# Nanobody variants against a MULE transposase domain-containing protein

The target was a MULE transposase domain-containing protein from Bacteroidota, possibly a single domain of it. The site was a largely helical surface, mixing charged, polar and hydrophobic side chains, with loops alongside.

Target sequence: MQKITVQELVEYTRKTSEKTKSNFAHKIKTRVPKEKQETDDDGSGGDYWITSTSCIYNVIKNNSGSFYEGKIDDLLKKIEATELKKIKSMHSRNIEILSSFKDFNHEDIRPVKVLKFEKVQKVHKIYPIDNFPLYLNPNLVFTFEENGKMQIGAIWLVAKIDGFRKTELGMFCELLYRFLVKNYSDNYQISEKFCTAVDTFGAQSITYAEMLAVNMPFLIKKTIDDIKA

Starting nanobody: QVQLQESGGGLVQPGGSLRLSCAASGFTSNRGFMGWVRQAPGEGREWVSAIVLRGKYTYYADSVKGRFTIARDNVKNTLYLLMDSLKSDDTAVYYCARQEFYLGFLSVDADYWGQGTQVTVSS

Predicted starting complex, target first:
Amino acid sequence: MQKITVQELVEYTRKTSEKTKSNFAHKIKTRVPKEKQETDDDGSGGDYWITSTSCIYNVIKNNSGSFYEGKIDDLLKKIEATELKKIKSMHSRNIEILSSFKDFNHEDIRPVKVLKFEKVQKVHKIYPIDNFPLYLNPNLVFTFEENGKMQIGAIWLVAKIDGFRKTELGMFCELLYRFLVKNYSDNYQISEKFCTAVDTFGAQSITYAEMLAVNMPFLIKKTIDDIKA
Amino acid sequence: QVQLQESGGGLVQPGGSLRLSCAASGFTSNRGFMGWVRQAPGEGREWVSAIVLRGKYTYYADSVKGRFTIARDNVKNTLYLLMDSLKSDDTAVYYCARQEFYLGFLSVDADYWGQGTQVTVSS
């Protein structure tokens, strides 16, 4: 079975009929590896969001919000420099994300002092559940000290046109927490409050601590079970 | 349906101030940007200032930076342009305009236009 993204699980949960669910589940279970090709401009490719994602990553990593306006100005110049409607639209959507994040409180999603940013090994980017190879690519994994204890947290930036529902964003956060437990719990206490999925298009976030506080459903396993049936 | 209604134009002396208002109604989306386009007699249209509707990013043309301030009242659904230190070169018809990002940021076309309000700066 090819690797599966949380975004594909979200897409499955959005299907409203048994026929469309069954067709999508069959596609996931039987698909073959893709060859690299030019992609349509549908907002699903990694390169589509790269400017806003990279800017937000650097702002969070460096704990400095001063870069948003300069990046927006750069995107405006790129819009003026092209006649291609698809490229103008892509840059405009990245501007919209960056404008939304100027007021985002980054202190809610990372500690004031980070001791180390960890490099995520490629082998750890696949998390199997019942032989379903789930892919995750956390943008930041970091260690810090709090109350005399060595802790680890993570941030995963995700984007989709029109954003995610809160319970859908929770699926990313759930998998992120599972990833931290599996790969780091021998050496660190896993931080529930600094385990965060960020919906960049929607300008929202959820922490694992918030999921617990509101009894948010943990939908990954249930969704996989539905796909397998 | 969708409407943009401007007010606040008029005659003012150089160095004076005006506040333009644009009441917006009928929009179902908070996507895109909204702002002010001016057109002086015999000239083309120029975006003077705009605000991205999601968030707080604002744009100003170089000719008005430091003199004009754009602001939005989300309760009244009204966009304002505070114009200070007015010069004779600011004499124009000022239009409230809104564009969806699909067409690109700050293209000279807009999806929705107000009727325009005259600003005249004369001694």

Numbering is sequential along each chain and follows no antibody scheme. Mutated residues always belong to the nanobody, and the partners they touched belong to the target. All structures and outcomes were computed, and none was checked by experiment.

Each step was compared with the baseline, the best design up to that point.

## Step 1: R54→M + G55→N + F101→Q

In CDR2, R54 formed a salt bridge with E96, lay against F201 and hydrogen-bonded to its backbone, while G55 grazed S99 and S100. In CDR3, F101 rested on S92 and E96.

What these mutations did to predicted binding was weaken it greatly, so the starting design stayed. The variant could not be placed reliably, leaving the cause open.

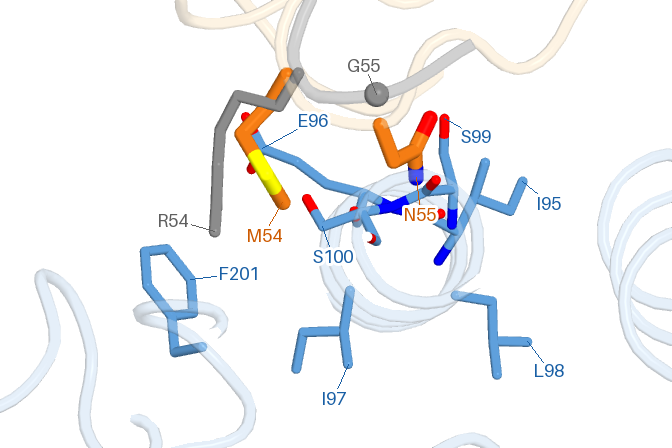
R54→M + G55→N laid onto the earlier pose near target E96, S99, S100 and F201, with old side chains gray, new ones orange and target residues blue. Dashes in these pictures mark polar contacts in a single prediction; only those that persist from model to model count as bonds in the text.

## Step 2: K56→S + Y102→F + L103→E

K56 in CDR2 made a salt bridge with D103. In CDR3, Y102 only brushed K85 and S89, and L103 brushed K85 and K88.

Following these mutations, the target was predicted to be bound better, and the variant became the baseline. S56 hydrogen-bonded to D103 and, backbone to backbone, to S99. F102 settled against L76, S92, I95 and E96, and E103 against K88. The short serine may have let CDR2 sit closer to the helix, but its share could not be separated from the others.

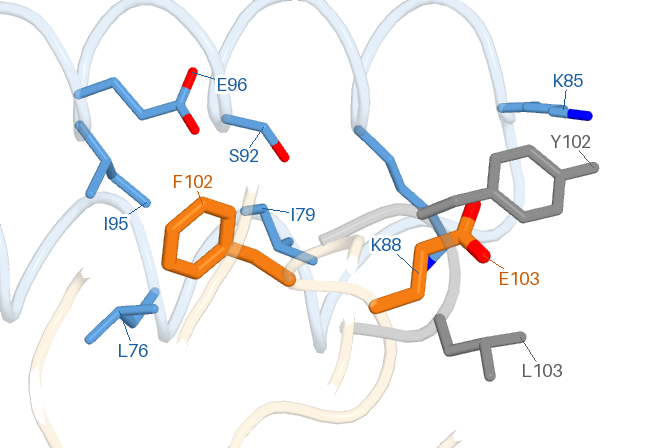
Y102→F + L103→E, with the old binder laid onto the new pose, near target L76, K88, S92, I95 and E96.

## Step 3: R31→G + S56→K

R31 in CDR1 formed a salt bridge with E96, close to the like-charged R93. S56 hydrogen-bonded to S99 and D103.

For modelled binding, the pair was harmful, and it was dropped. G31 hardly reached E96, while K56 regained the D103 salt bridge but lacked the backbone-to-backbone bond with S99. The restored ion pair apparently did not offset these losses.

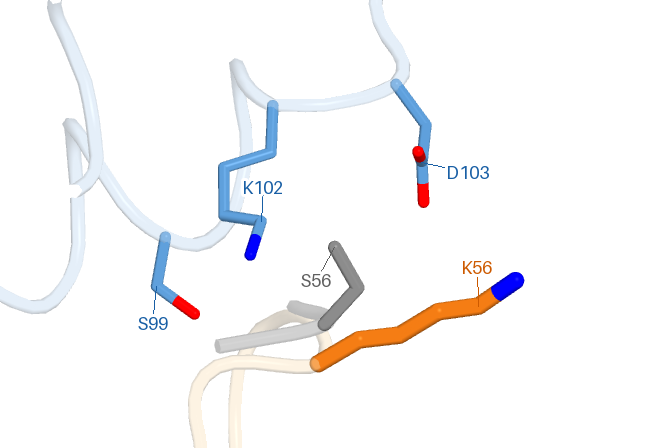
S56→K beside target S99, K102 and D103.

## Step 4: R54→W + F102→V

R54 lay against E96 and hydrogen-bonded to the F201 backbone. F102 touched L76, S92, I95 and E96.

The prediction was that these mutations weakened binding greatly, so the baseline stood. W54 contacted E96, S100 and A203 but lost the bond to F201, and V102 no longer reached L76. A rigid indole may have suited this partly polar spot poorly, though the valine could also have contributed.

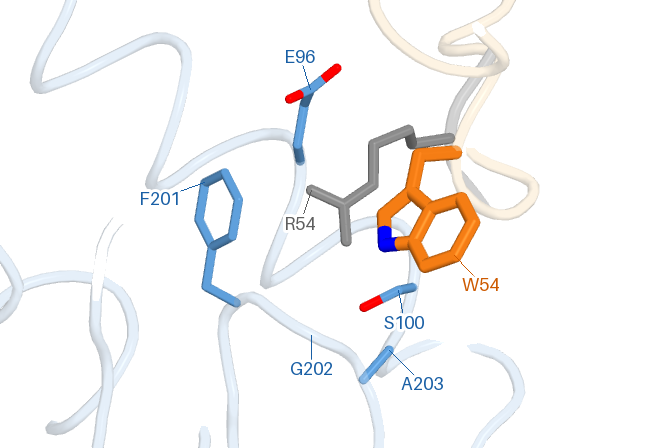
R54→W among target E96, S100, F201 and A203.

## Step 5: R31→H + E103→Q

R31 was paired with E96, and E103 leaned on K88.

What the pair did to predicted binding was leave it about as it was, and neither mutation was kept. H31 hydrogen-bonded to E96 and lay against F201, while Q103 made a backbone hydrogen bond to K88. Histidine's contacts, without a positive charge near target R93, plausibly made up for the salt bridge.

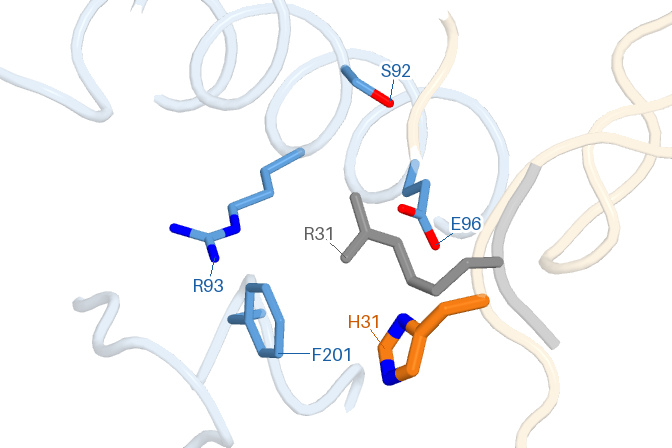
R31→H near target S92, R93, E96 and F201.

## Step 6: G32→Q + G55→H

G32 in CDR1 hydrogen-bonded to E96 through its backbone, and G55 lightly touched S99 and S100.

Following these mutations, the target was expected to be bound far worse, and both glycines stayed. No dependable pose emerged. Glycine permits close approach and unusual backbone angles, so either loop may have been unable to accommodate a side chain.

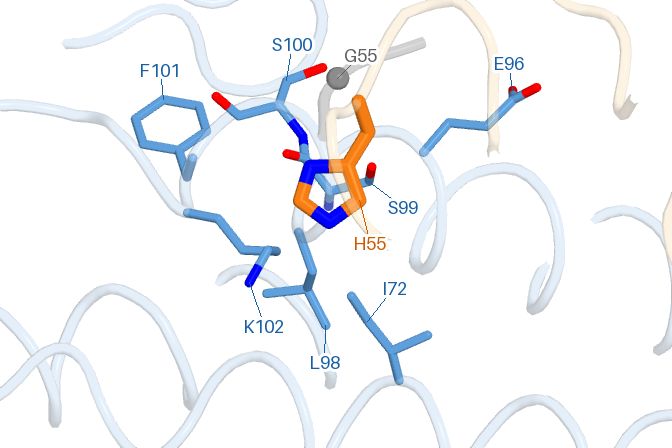
G55→H laid onto the earlier pose, near target E96, S99, S100 and K102.

## Step 7: R31→S + S56→R + Y57→R

R31 engaged E96, and S56 bonded to S99 and D103. Y57 in CDR2 lay across E69, I72 and L76, with hydrogen bonds to D73 and, through its backbone, S99.

For computed binding, the combination was very harmful, and it was discarded. The complex was too uncertain to read, but disturbing three interface positions together probably removed too much support.

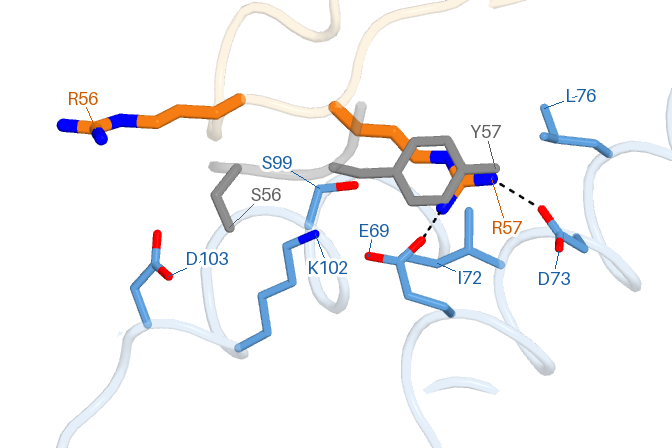
S56→R + Y57→R with target E69, I72, D73, L76, S99 and D103.

## Step 8: N30→S + F102→H

N30 in CDR1 only skimmed E96, whereas F102 sat against L76, S92, I95 and E96.

The prediction was that this pair strengthened binding, and both were carried forward. S30 made no lasting contact, and H102 merely grazed K85 and S89, so their own contacts did not explain the gain. It may have been indirect: nanobody R31 now lay against target F201 and bonded to its backbone, and nanobody V52 reached target E96.

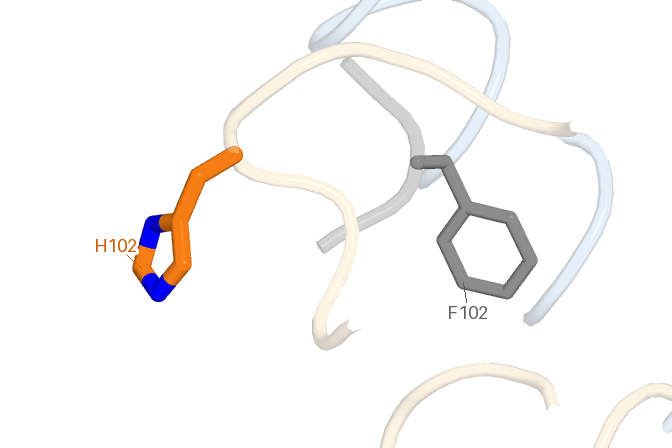
F102→H, with the old binder laid onto the new pose and no target residue close enough to draw.

## Step 9: F101→P + E103→L

F101 rested on S92 and E96 with a backbone hydrogen bond to S89. E103 by now formed a salt bridge with K85.

What these mutations did to predicted binding was strengthen it, giving a new baseline. P101 still touched E96 and made a backbone hydrogen bond to S92, while L103 barely met K88. In CDR2, R54 gained a hydrogen bond to S100 and Y57 regained one to D73. Proline may have steadied CDR3 in a useful shape, although it was not tested alone.

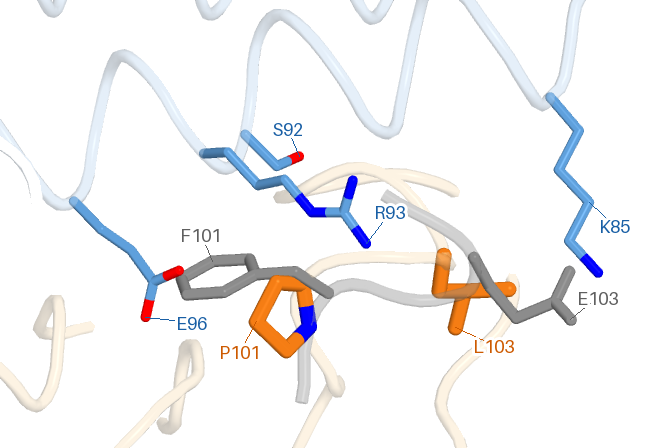
F101→P + E103→L near target K85, S92, R93 and E96.

## Step 10: G32→A + Y57→K + G104→A

The G32 backbone bonded to E96, and Y57 covered E69, I72 and L76. G104 in CDR3 brushed I79, K88 and S92.

Following these mutations, modelled binding was far worse than the baseline's, and none was retained. There was no trustworthy pose to inspect. Losing the aromatic ring or crowding either glycine position could have been responsible.

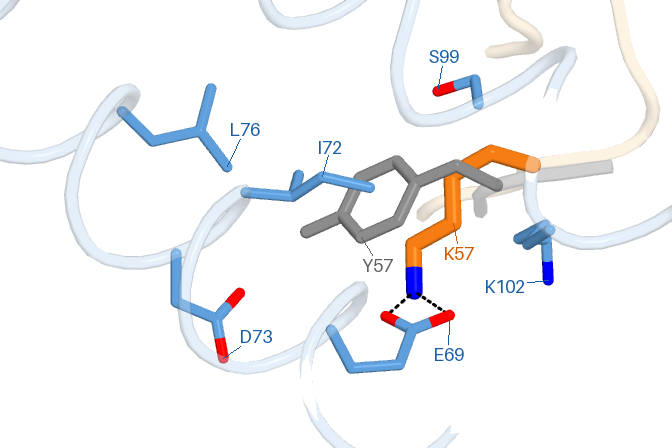
Y57→K with target E69, I72, D73 and L76.

## Step 11: R54→L + P101→T

R54 touched E96 and hydrogen-bonded to S99, S100 and the F201 backbone. P101 contacted S92 and E96.

For predicted binding, the pair was essentially inconsequential, and the baseline was unchanged. L54 kept the backbone bond to S99 and rested on S100. T101 touched S92 and R93 and hydrogen-bonded to E96. Neither arginine nor proline seemed indispensable, though a gain at one position could have masked a loss at the other.

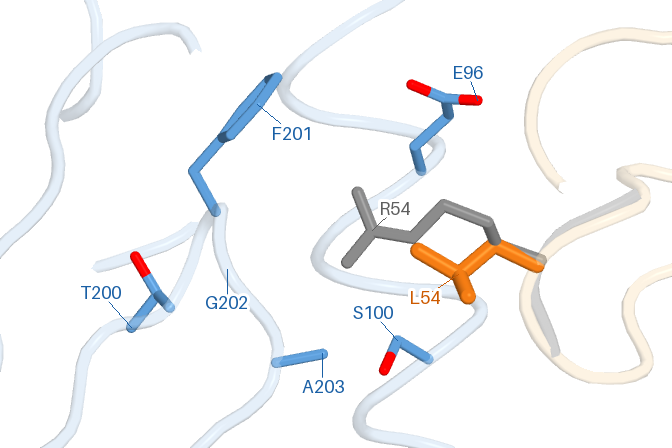
R54→L among target E96, S100, F201 and A203.

## Step 12: G55→K + Y57→F + L106→V

G55 grazed S99, S100 and D103. Y57 lay on E69, I72 and L76 and bonded to D73, while L106 in CDR3 also touched L76.

The expectation from modelling was that these mutations weakened binding severely, and they were set aside. No reliable placement was found. Phenylalanine lacks the hydroxyl for target D73, but step 8 had improved despite losing that bond, so the other two mutations were at least as suspect.

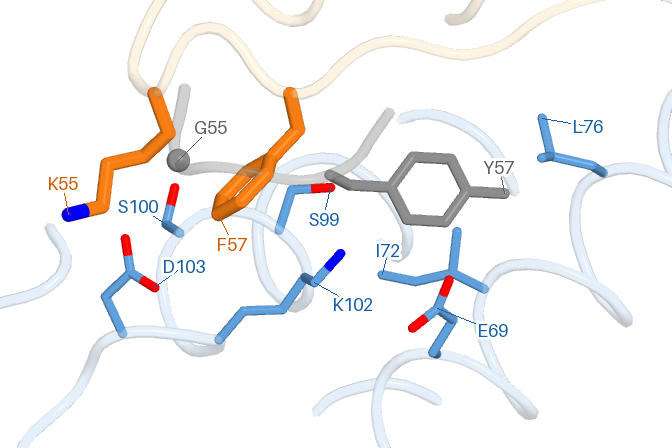
G55→K + Y57→F near target E69, I72, L76, S99, S100 and D103.

## Step 13: R31→S + Y57→R

R31 paired with E96 and touched F201. Y57 spanned E69, I72, D73 and L76.

What this pair did to computed binding was weaken it drastically, so the baseline held. Again the pose was unresolved. The result echoed step 7 with nanobody S56 intact, suggesting that losing these two anchors was sufficient.

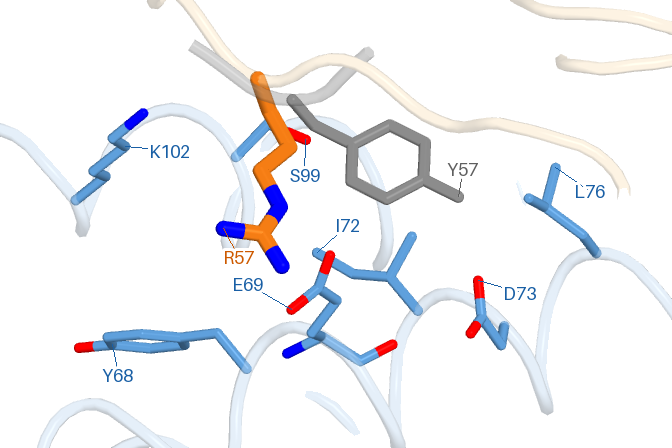
Y57→R with target E69, I72, D73 and L76.

## Step 14: R54→P + L103→A

R54 contacted E96, S99, S100 and F201, while L103 scarcely reached K88.

Following these mutations, the target was predicted to be bound far worse, and neither was adopted. P54 kept only the backbone bond to S99, A103 had no stable contact, and nanobody P101 lost its bond to target S92. Since leucine had been tolerated at position 54 in step 11, proline may have covered too little surface or distorted CDR2.

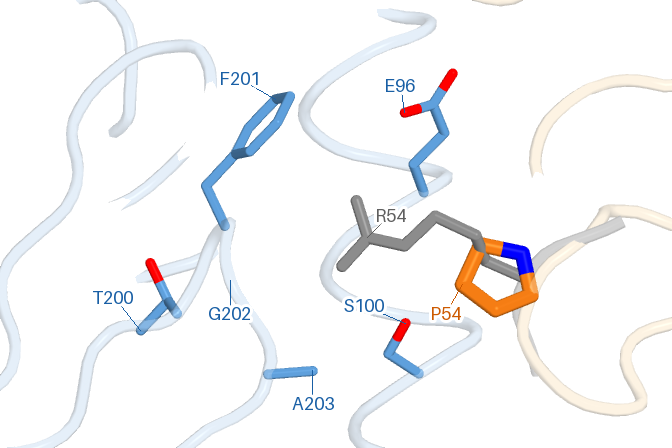
R54→P among target E96, S100, F201 and A203.

## The best design and what the target wanted

The best design came from step 9, with predicted binding far better than the start's. It carried N30→S + K56→S + F101→P + Y102→H, position 103 having returned to leucine.

Final nanobody: QVQLQESGGGLVQPGGSLRLSCAASGFTSSRGFMGWVRQAPGEGREWVSAIVLRGSYTYYADSVKGRFTIARDNVKNTLYLLMDSLKSDDTAVYYCARQEPHLGFLSVDADYWGQGTQVTVSS

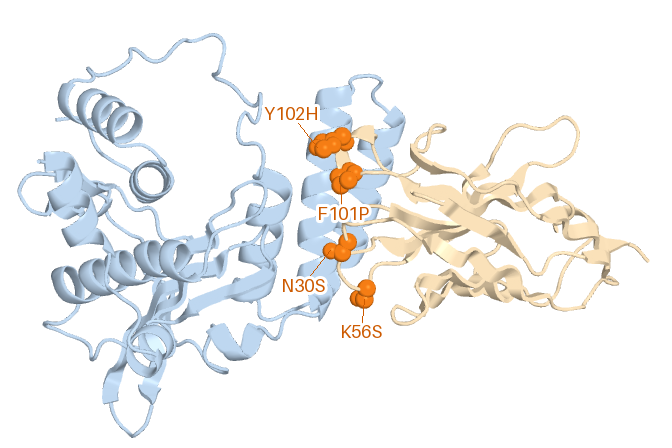
The final complex, with the target pale blue, the nanobody pale orange and side chains that differ from the start as orange spheres.

The predictions favored a binder gathered around target E96 and S99. In CDR1, that meant a partner for E96 at position 31, arginine or possibly histidine, beside the backbone bond from G32. In CDR2, it meant V52 against the helix, arginine or possibly leucine at 54, a small polar serine at 56 facing D103, and Y57 over I72 and L76. In CDR3, proline or possibly threonine suited 101, while hydrophobic F105 and L106 covered target I95 and L76. Positions 30, 102 and 103 needed little direct contact.

The predictions disfavored variants that replaced nanobody G32, G55 or Y57, put tryptophan or proline at 54, or shortened 31 to glycine or serine. Salt bridges from 56 and 103 were dispensable. Because mutations always came in groups, each of these preferences remained an inference.